# Shaping a nanobody against a NUDIX hydrolase

The target, a NUDIX hydrolase from Aliagarivorans: MKPTHVMIIPVREVAQGSQRVVQICLITSRASGEWLVPKGWREQRAADRAQAEREAFEEAGLLGKVIPMNRSAKLKAVKKGKKRHCKLYLMDVQQELERWPEQHQRQRQWVPIDQLHQHLSSKQLTKLVRKYAA

The starting binder, a nanobody (VHH) of 118 residues: QVQLQESGGGLVQPGGSLRLSCAASGSVSNILAMGWYRQVPGKERELVATITRDGVKLFADSARGRFTISRGNAKNTVYLQMNNLKPEDTAVYYCWSVVDRGPDGETWGQGTQVTVSS

Computed backbone of the complex, before any changes:
């Protein structure tokens, strides 16, 4: 079955003492309040990368370089298990805006990649992120 | 040290059109996105439209389908074409830009008044 959604995983690297820590930006779902990454219904297959960039900006207030993962994943909501088949992208985040389109509808947080499993319900997505973003 | 100069505001009747322009100067090679926000007195600035360095266009729901955003070729100039204007579009429109990483990433223009009234 073809992907029905586009999803983007925002990534940054920050200093924490003498170490560099990779962090993932999560936002809350408007419907369930669960933590996830920016996503939306696929609009046009040829425009997936542009849509991924738009979702990160609109939902999380993030701008940066969009990198294809050349993968898809099925995302399962913890409390009501509907699967979404998502085409995956990464963003190397270059700016985080104070004001963004959905800031009053969503919360935003940065999570160290080694703690990602504590926030995301999808084990498949967690494994993919740890493999390709680390 | 990006500087923004906008123009094109004014008074129009409902259903009318306006074209705003914004020219960026200074350290323009680092700009990630340019566009417009608007502000009604007593409210927060809100997004109207943005165009990213890669040419991706982003619109608020209220602007989608009525407004278009475009970039000049050899100039760091961005245009907002506003069609079918409504009284609720009345606001000060600010050109906005954001640069690649750094402490002062956002820059705002001086603002241009758009008034939609009969």
């Amino acid at each position: 079955m073809k992907p029905t959604h586009v999803m983007i995983i925002p990534v940054r690297e920050v200093a924490q003492g003498s170490q560099r820590v990779v962090q993932i930006c999560l936002i809350t779902s408007r419907a369930s309040g669960e933590w996830l990454v920016p996503k939306g219904w696929r609009e046009q297959r040829a425009a997936d990368r542009a849509q991924a960039e738009r979702e990160a900006f609109e939902e999380a207030g993030l701008l940066g370089k969009v990198i294809p993962m050349n993968r898809s994943a099925k995302l399962k909501a913890v409390k009501k298990g509907k699967k979404r088949h998502c085409k995956l992208y990464l963003m190397d985040v270059q700016q985080e805006l104070e004001r963004w389109p959905e800031q009053h509808q969503r919360q935003r947080q940065w999570v160290p990649i080694d703690q990602l499993h504590q926030h995301l319900s999808s084990k498949q997505l967690t494994k993919l992120v740890r493999k390709y973003a680390a | 040290q990006v500087q923004l100069q906008e123009s094109g505001g004014g008074l129009v009747q409902p259903g009318g059109s306006l074209r705003l322009s914004c020219a960026a100067s200074g350290s323009v090679s680092n700009i990630l996105a340019m566009g417009w926000y608007r502000q009604v007195p007593g409210k927060e600035r809100e997004l109207v439209a943005t165009i990213t360095r890669d040419g991706v266009k982003l619109f608020a729901d209220s602007a989608r389908g009525r407004f278009t955003i475009s970039r000049g070729n050899a100039k760091n100039t961005v245009y907002l074409q506003m069609n079918n204007l409504k009284p609720e579009d009345t606001a000060v429109y600010y050109c906005w830009s954001v640069v690649d990483r750094g402490p002062d990433g956002e820059t705002w223009g001086q603002g241009t008044q758009v008034t939609v009234s009969s």

The site on the target has a helical part, where Ala50 and Phe57 lie among the charged Glu53, Arg54 and Glu58. Strands contribute Leu63, Asp92, Val93, Gln94 and Gln95, and a loop adds Leu97, Glu98, Arg99 and Pro101.

All structures and outcomes here are computed predictions, and none has been tested by experiment. Residues are numbered sequentially along each chain, without an antibody numbering scheme. Each candidate is made from, and compared with, the parent, meaning the best design so far. The starting nanobody has no reliably modelled position on the target.

## 1. Arg53His/Asp54Tyr

What happens when two charged neighbours in the binder's CDR2 give way to rings?

Prediction: Arg53His/Asp54Tyr is predicted to impair binding. Neither parent nor candidate is placed reliably on the target, so contacts cannot explain the loss.

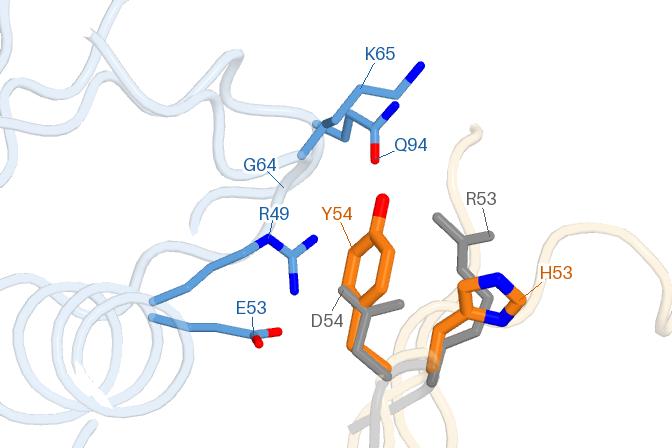
Arg53His/Asp54Tyr, with old side chains in gray, new ones in orange, and target residues Arg49, Glu53, Gly64, Lys65 and Gln94 in blue. These views use one predicted model apiece and draw its polar contacts as dashes; some don't hold up in repeat predictions, and the text doesn't count them.

## 2. Thr52Ser/Arg101Leu

How does the binder fare with serine in CDR2 and leucine in CDR3?

Prediction: Thr52Ser/Arg101Leu is predicted to diminish binding. A methyl group and a positive charge go together, and with the pose still uncertain, neither loss can be tied to a contact.

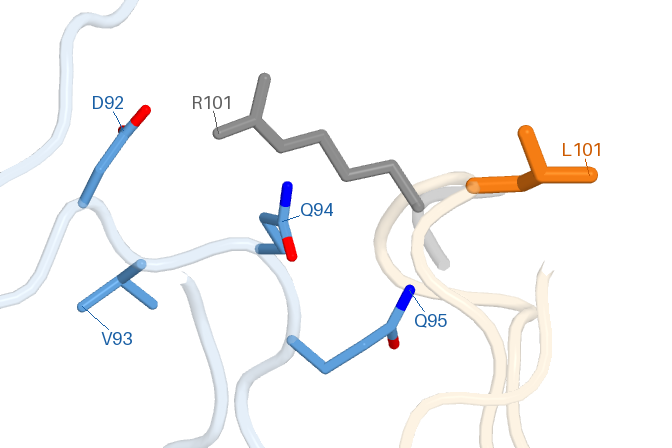
Arg101Leu, with target residues Asp92, Val93, Gln94 and Gln95.

## 3. Trp96Phe/Val98His

What if CDR3 takes a smaller aromatic ring at 96 and a polar one at 98?

Prediction: Together, Trp96Phe/Val98His are predicted to impair binding. Both changes reduce the loop's hydrophobic character, but there is no dependable interface to show whether that is the cause.

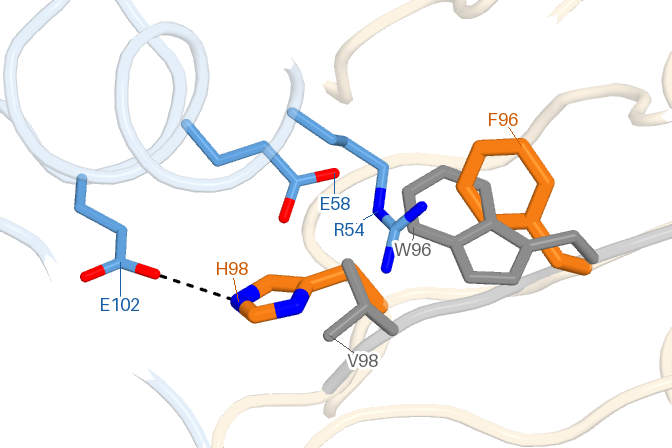
Trp96Phe/Val98His, with the old binder laid onto the new pose, and target residues Arg54, Glu58 and Glu102.

## 4. Arg101Tyr

What does tyrosine do in place of the arginine in CDR3?

Prediction: On its own, Arg101Tyr is predicted to diminish binding. Arginine is thus preferred to tyrosine here, although the unsettled poses do not show why.

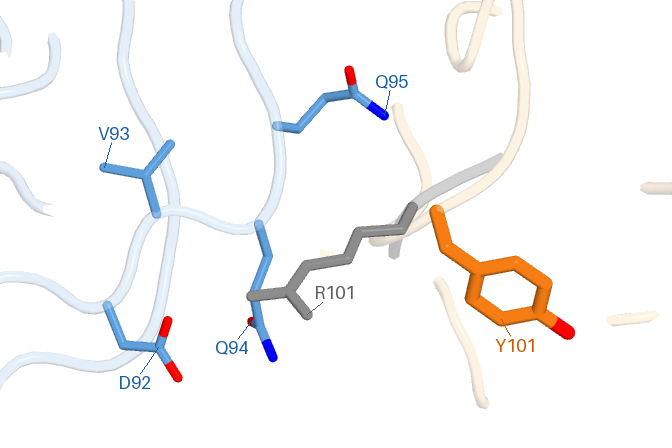
Arg101Tyr, with target residues Asp92, Val93, Gln94 and Gln95.

## 5. Arg53His/Arg101Leu

And if CDR2 and CDR3 each exchange an arginine?

Prediction: Arg53His/Arg101Leu is predicted to impair binding. Again there are no trustworthy contacts to read, and the starting sequence remains the parent.

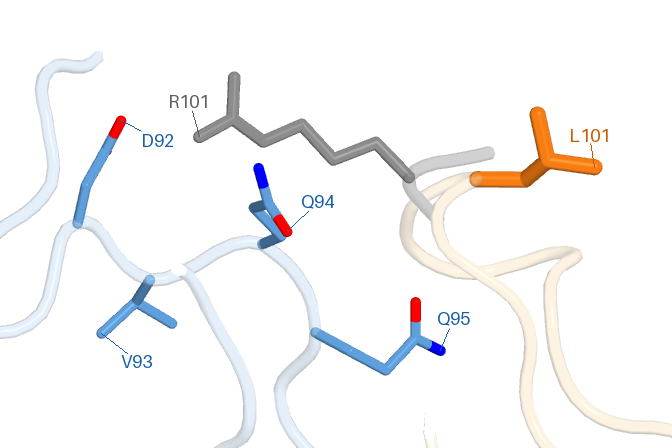
Arg101Leu, shown with Asp92, Val93, Gln94 and Gln95 of the target.

## 6. Asp100Ala/Gly102Ala

What comes of an alanine on each side of the binder's Arg101 in CDR3?

Prediction: Asp100Ala/Gly102Ala is predicted to boost binding greatly, and this candidate becomes the parent. The nanobody now takes a well-defined position. Its Ala100 only grazes target Gln94 and Gln95, while the backbone of Ala102 forms a hydrogen bond to Gln95.

Such modest side-chain contact suggests an indirect effect. Replacing glycine may stiffen the loop, and removing aspartate may ease the approach to a strand that carries the target's Asp92. The changes arrive together, so neither can take the credit alone.

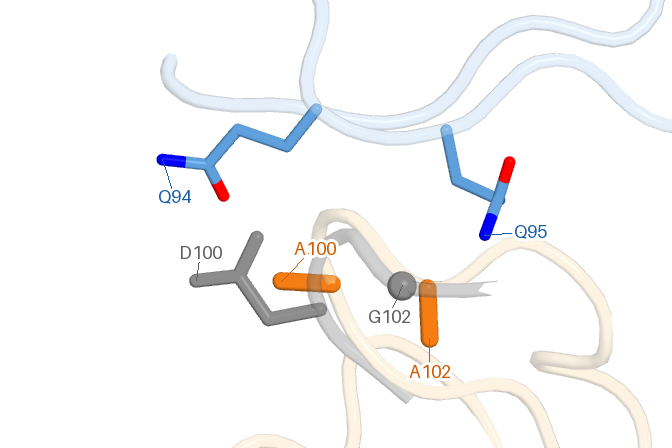
Asp100Ala/Gly102Ala, with target residues Gln94 and Gln95.

## 7. Glu106Asp

What follows when an acidic CDR3 side chain keeps its charge but becomes one carbon shorter?

Prediction: Glu106Asp is predicted to diminish binding sharply. In the parent, Glu106 rests against target Leu97; with aspartate, the whole pose becomes uncertain. Since the charge is the same, glutamate's reach and extra methylene probably matter. Even a charged residue can offer a leucine some nonpolar surface.

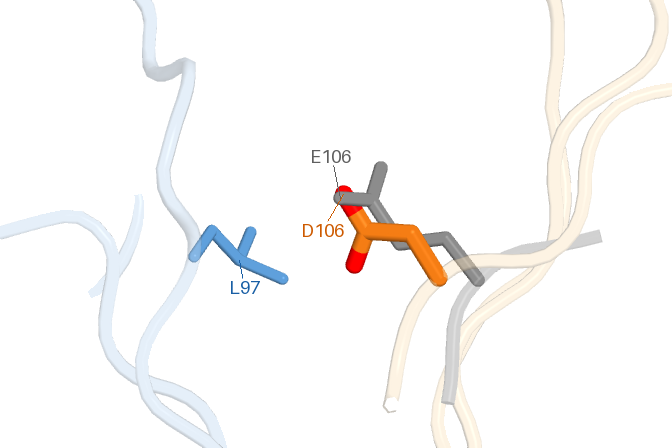
Glu106Asp, with target residue Leu97.

## 8. Leu58Lys

How does lysine compare with leucine at position 58 in CDR2?

Prediction: Leu58Lys is predicted to impair binding severely. Leu58 lies against Arg54, Phe57 and Glu58 on the target's helix, whereas the lysine candidate cannot be placed reliably. Lysine might in principle pair with Glu58, but the likelier reading is that a positive charge sits poorly beside Arg54 and in a patch that rewards hydrophobic contact.

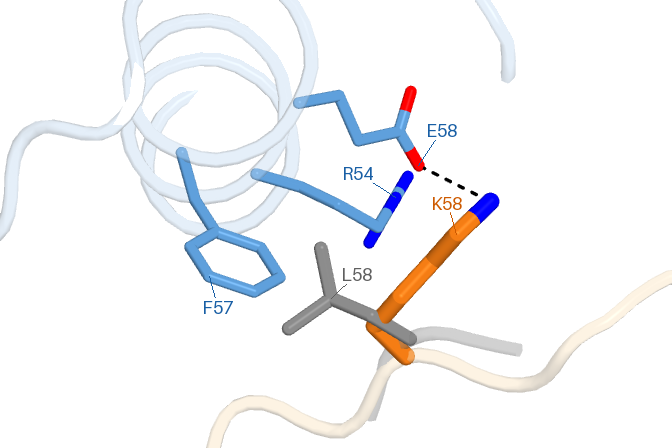
Leu58Lys, with target residues Arg54, Phe57 and Glu58.

## 9. Asp54Gly/Val56Tyr

Suppose one CDR2 residue shrinks and another grows: which way does binding move?

Prediction: Asp54Gly/Val56Tyr is predicted to diminish binding greatly. The parent's Asp54 sits near the similarly charged target Glu53, which Gly54 hardly reaches. Val56 nestles against target Ala50, Glu53 and Arg54; Tyr56 keeps only the Arg54 packing and adds hydrogen bonds to Arg54 and Glu58.

Elsewhere, binder Val98 gains contact with target Leu63 and binder Ala100 with Gln94, while binder Leu58 loses its packing against Arg54. The new contacts apparently do not make up for a disturbed fit along the helix, though glycine's flexibility could also be responsible.

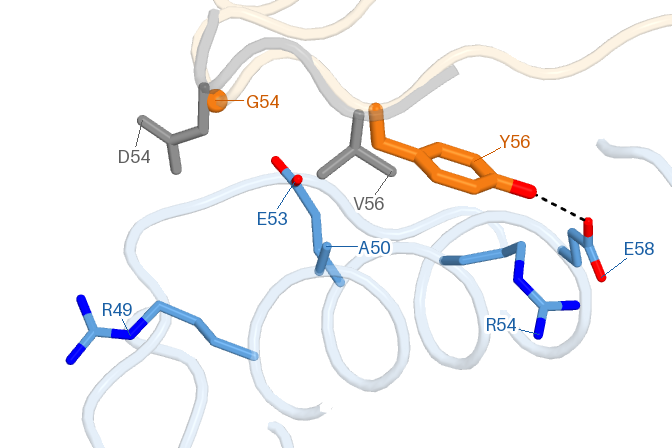
Asp54Gly/Val56Tyr, with target residues Arg49, Ala50, Glu53, Arg54 and Glu58.

## 10. Leu32Thr

What is the effect of a smaller, more polar residue in CDR1?

Prediction: Leu32Thr is predicted to impair binding heavily. Leu32 leans on target Leu63 and Gln94, and with threonine the nanobody has no settled placement. Threonine probably lacks the length and nonpolar surface to replace that leucine-to-leucine contact.

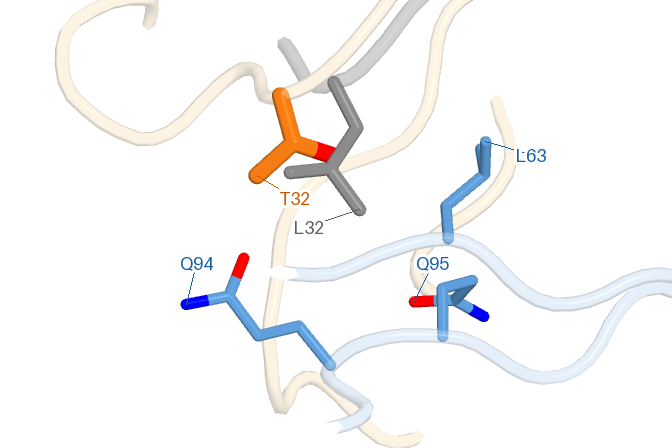
Leu32Thr, with target residues Leu63, Gln94 and Gln95.

## 11. Leu58Met

What does methionine do at position 58 in CDR2?

Prediction: Leu58Met is predicted to improve binding, and the change is carried forward. Met58 keeps leucine's contacts with target Arg54 and Phe57 but not with Glu58, and binder Ala100 now settles against target Gln94. The contacts do not fully explain the gain; a flexible chain that, unlike lysine, is uncharged may simply adapt better to this patch.

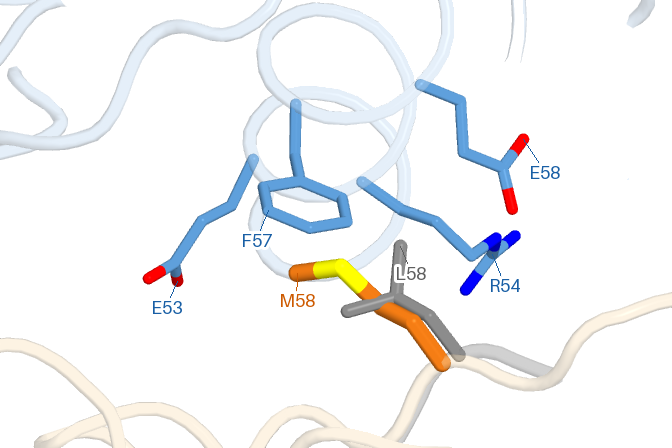
Leu58Met, with target residues Glu53, Arg54, Phe57 and Glu58.

## 12. Ala100Leu

How does CDR3 respond to a larger hydrophobic residue at 100?

Prediction: Ala100Leu is predicted to diminish binding steeply. Ala100 fits against target Gln94, but with leucine the complex is no longer well defined. The branched side chain may crowd the target's strand or distort the binder's loop.

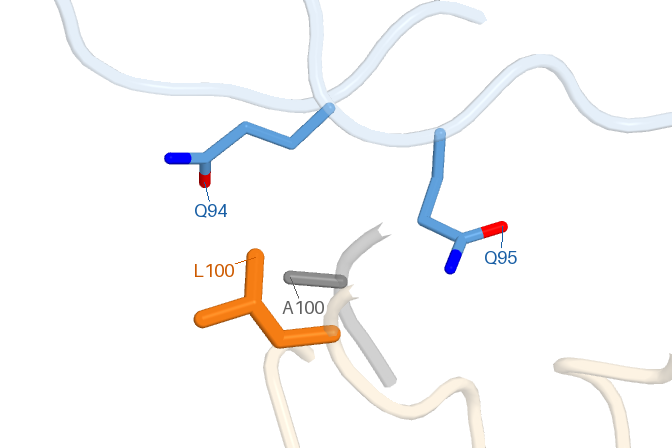
Ala100Leu, with target residues Gln94 and Gln95.

## 13. Val99Phe/Glu106Gly

What about phenylalanine at 99 combined with glycine at 106, both in CDR3?

Prediction: As a pair, Val99Phe/Glu106Gly are predicted to impair binding greatly. Position 99 keeps its backbone hydrogen bond to target Gln95, but Gly106 offers no lasting contact in place of glutamate's with target Leu97. In CDR2, Thr50 loses its packing against target Phe57, and Arg53 its hydrogen bond to target Gln94.

The result agrees with Glu106Asp in suggesting that length matters at 106, although Phe99 may share the blame.

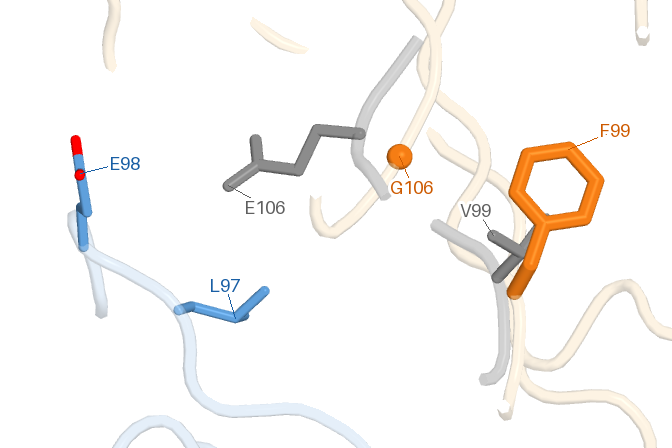
Val99Phe/Glu106Gly, with target residues Leu97 and Glu98.

## 14. Met58Trp

What happens with a large aromatic side chain at 58 in CDR2?

Prediction: Met58Trp is predicted to boost binding, making this candidate the parent. Where methionine touches target Arg54 and Phe57, tryptophan also covers Glu58 and Pro101 and forms a hydrogen bond to Glu58. Binder Val56 gains packing against target Arg54, while Ala100 eases away from target Gln94.

The indole probably suits this mixed patch because it offers a broad nonpolar face and a hydrogen-bond donor without lysine's charge.

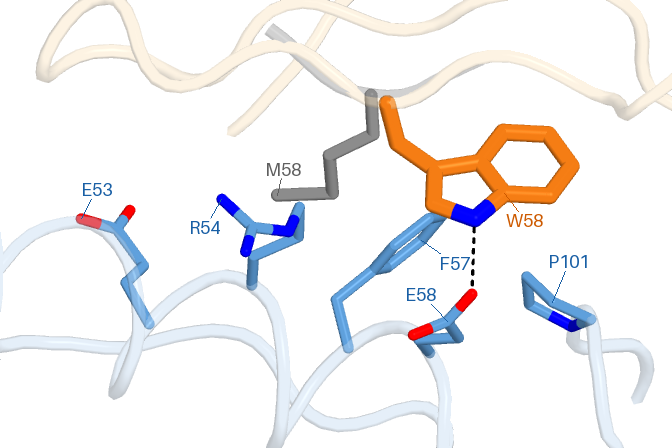
Met58Trp, with target residues Glu53, Arg54, Phe57, Glu58 and Pro101.

## 15. Ala100Leu

With Trp58 in the binder, how does leucine fare at 100?

Prediction: In this parent too, Ala100Leu is predicted to diminish binding sharply. Ala100 now only brushes target Gln94 and Gln95, yet leucine again leaves the pose unresolved. Light contact need not mean spare room, and a small residue here may help CDR3 hold its shape.

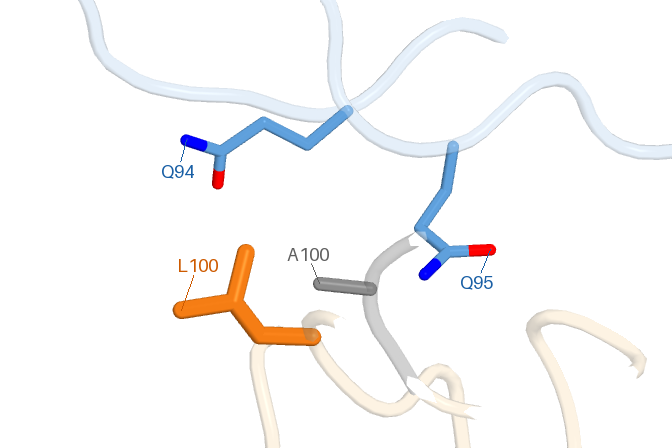
Ala100Leu, shown with Gln94 and Gln95 of the target.

## 16. Asp54Asn/Val56Ile

What results when CDR2 trades an acid for its amide and valine for isoleucine?

Prediction: Asp54Asn/Val56Ile is predicted to impair binding severely. Asp54 presses against target Glu53 despite their shared charge, whereas Asn54 forms a hydrogen bond to it. Ile56 touches target Ala50, Glu53 and Arg54, just as valine does.

These contacts do not account for the loss. Both this candidate and Asp54Gly/Val56Tyr remove the aspartate and enlarge the valine, so the two effects cannot be separated.

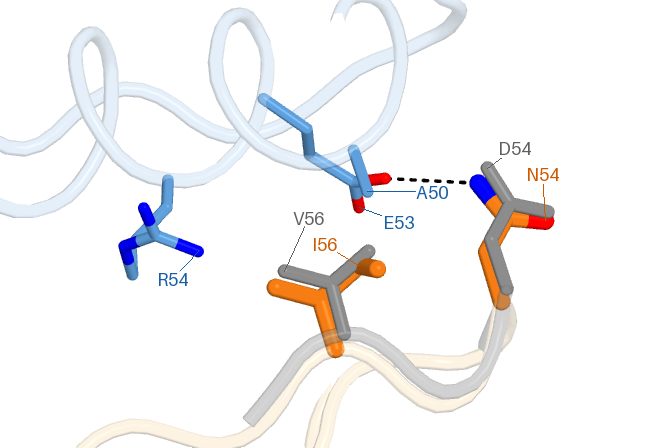
Asp54Asn/Val56Ile, with target residues Ala50, Glu53 and Arg54.

## 17. Lys57Thr

What does threonine do in place of the lysine in CDR2?

Prediction: Lys57Thr is predicted to leave binding essentially unchanged, and the parent is kept. Either residue only skims target Arg54, which may explain the indifference. The binder's framework Leu47 loses contact with target Pro101 at no evident cost.

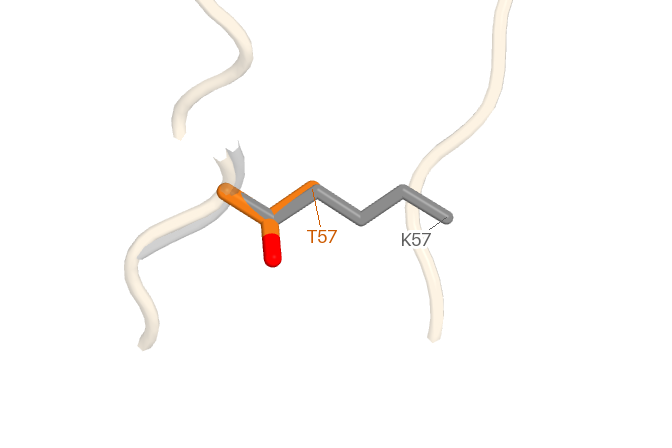
Lys57Thr, with no target residue near enough to be drawn.

## What this target wants from a binder

The best design is candidate 14, which carries Leu58Trp/Asp100Ala/Gly102Ala and is predicted to bind far better than the starting nanobody.

Its sequence: QVQLQESGGGLVQPGGSLRLSCAASGSVSNILAMGWYRQVPGKERELVATITRDGVKWFADSARGRFTISRGNAKNTVYLQMNNLKPEDTAVYYCWSVVARAPDGETWGQGTQVTVSS

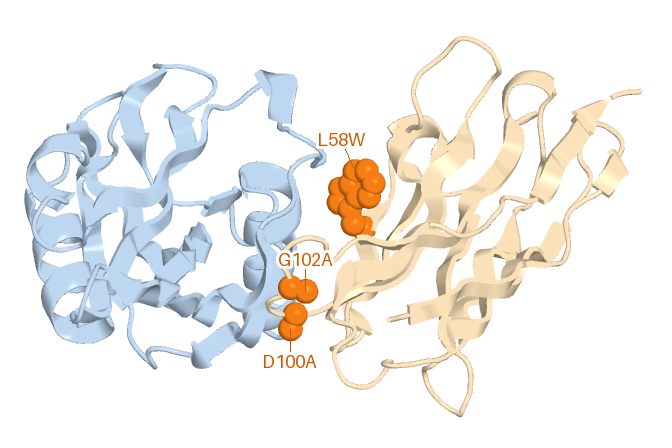
The whole final complex, with the target in pale blue, the binder in pale orange, and the side chains that differ from the start as orange spheres.

Against the target's helix, the predictions favor a large, uncharged side chain at binder position 58: tryptophan over methionine, and methionine over leucine. Binder Leu47 and Thr50 join it around target Phe57, and Thr52 forms a hydrogen bond to target Glu53. Keeping the binder's Asp54 and compact Val56 together is also favored, despite the apparent charge conflict with Glu53.

Along the target's strands, the predictions favor leucine at 32 against target Leu63, and the pair of alanines at 100 and 102. Between those alanines, Arg101 makes a salt bridge with target Asp92 and a backbone-to-backbone hydrogen bond with Gln94. Binder Arg53 also bonds to Gln94, while the backbones of Val99 and Ala102 bond to target Gln95. Every candidate replacing either arginine is predicted to bind less well, though all of those comparisons involve uncertain poses.

At the target's loop, Leu97 is met by binder Trp96, Val98 and Glu106, where glutamate's full length is preferred. Overall, the predictions argue against lysine at 58, bulk at 100, a small polar residue at 32 and a shorter side chain at 106. They also caution against judging a change by its new hydrogen bonds alone.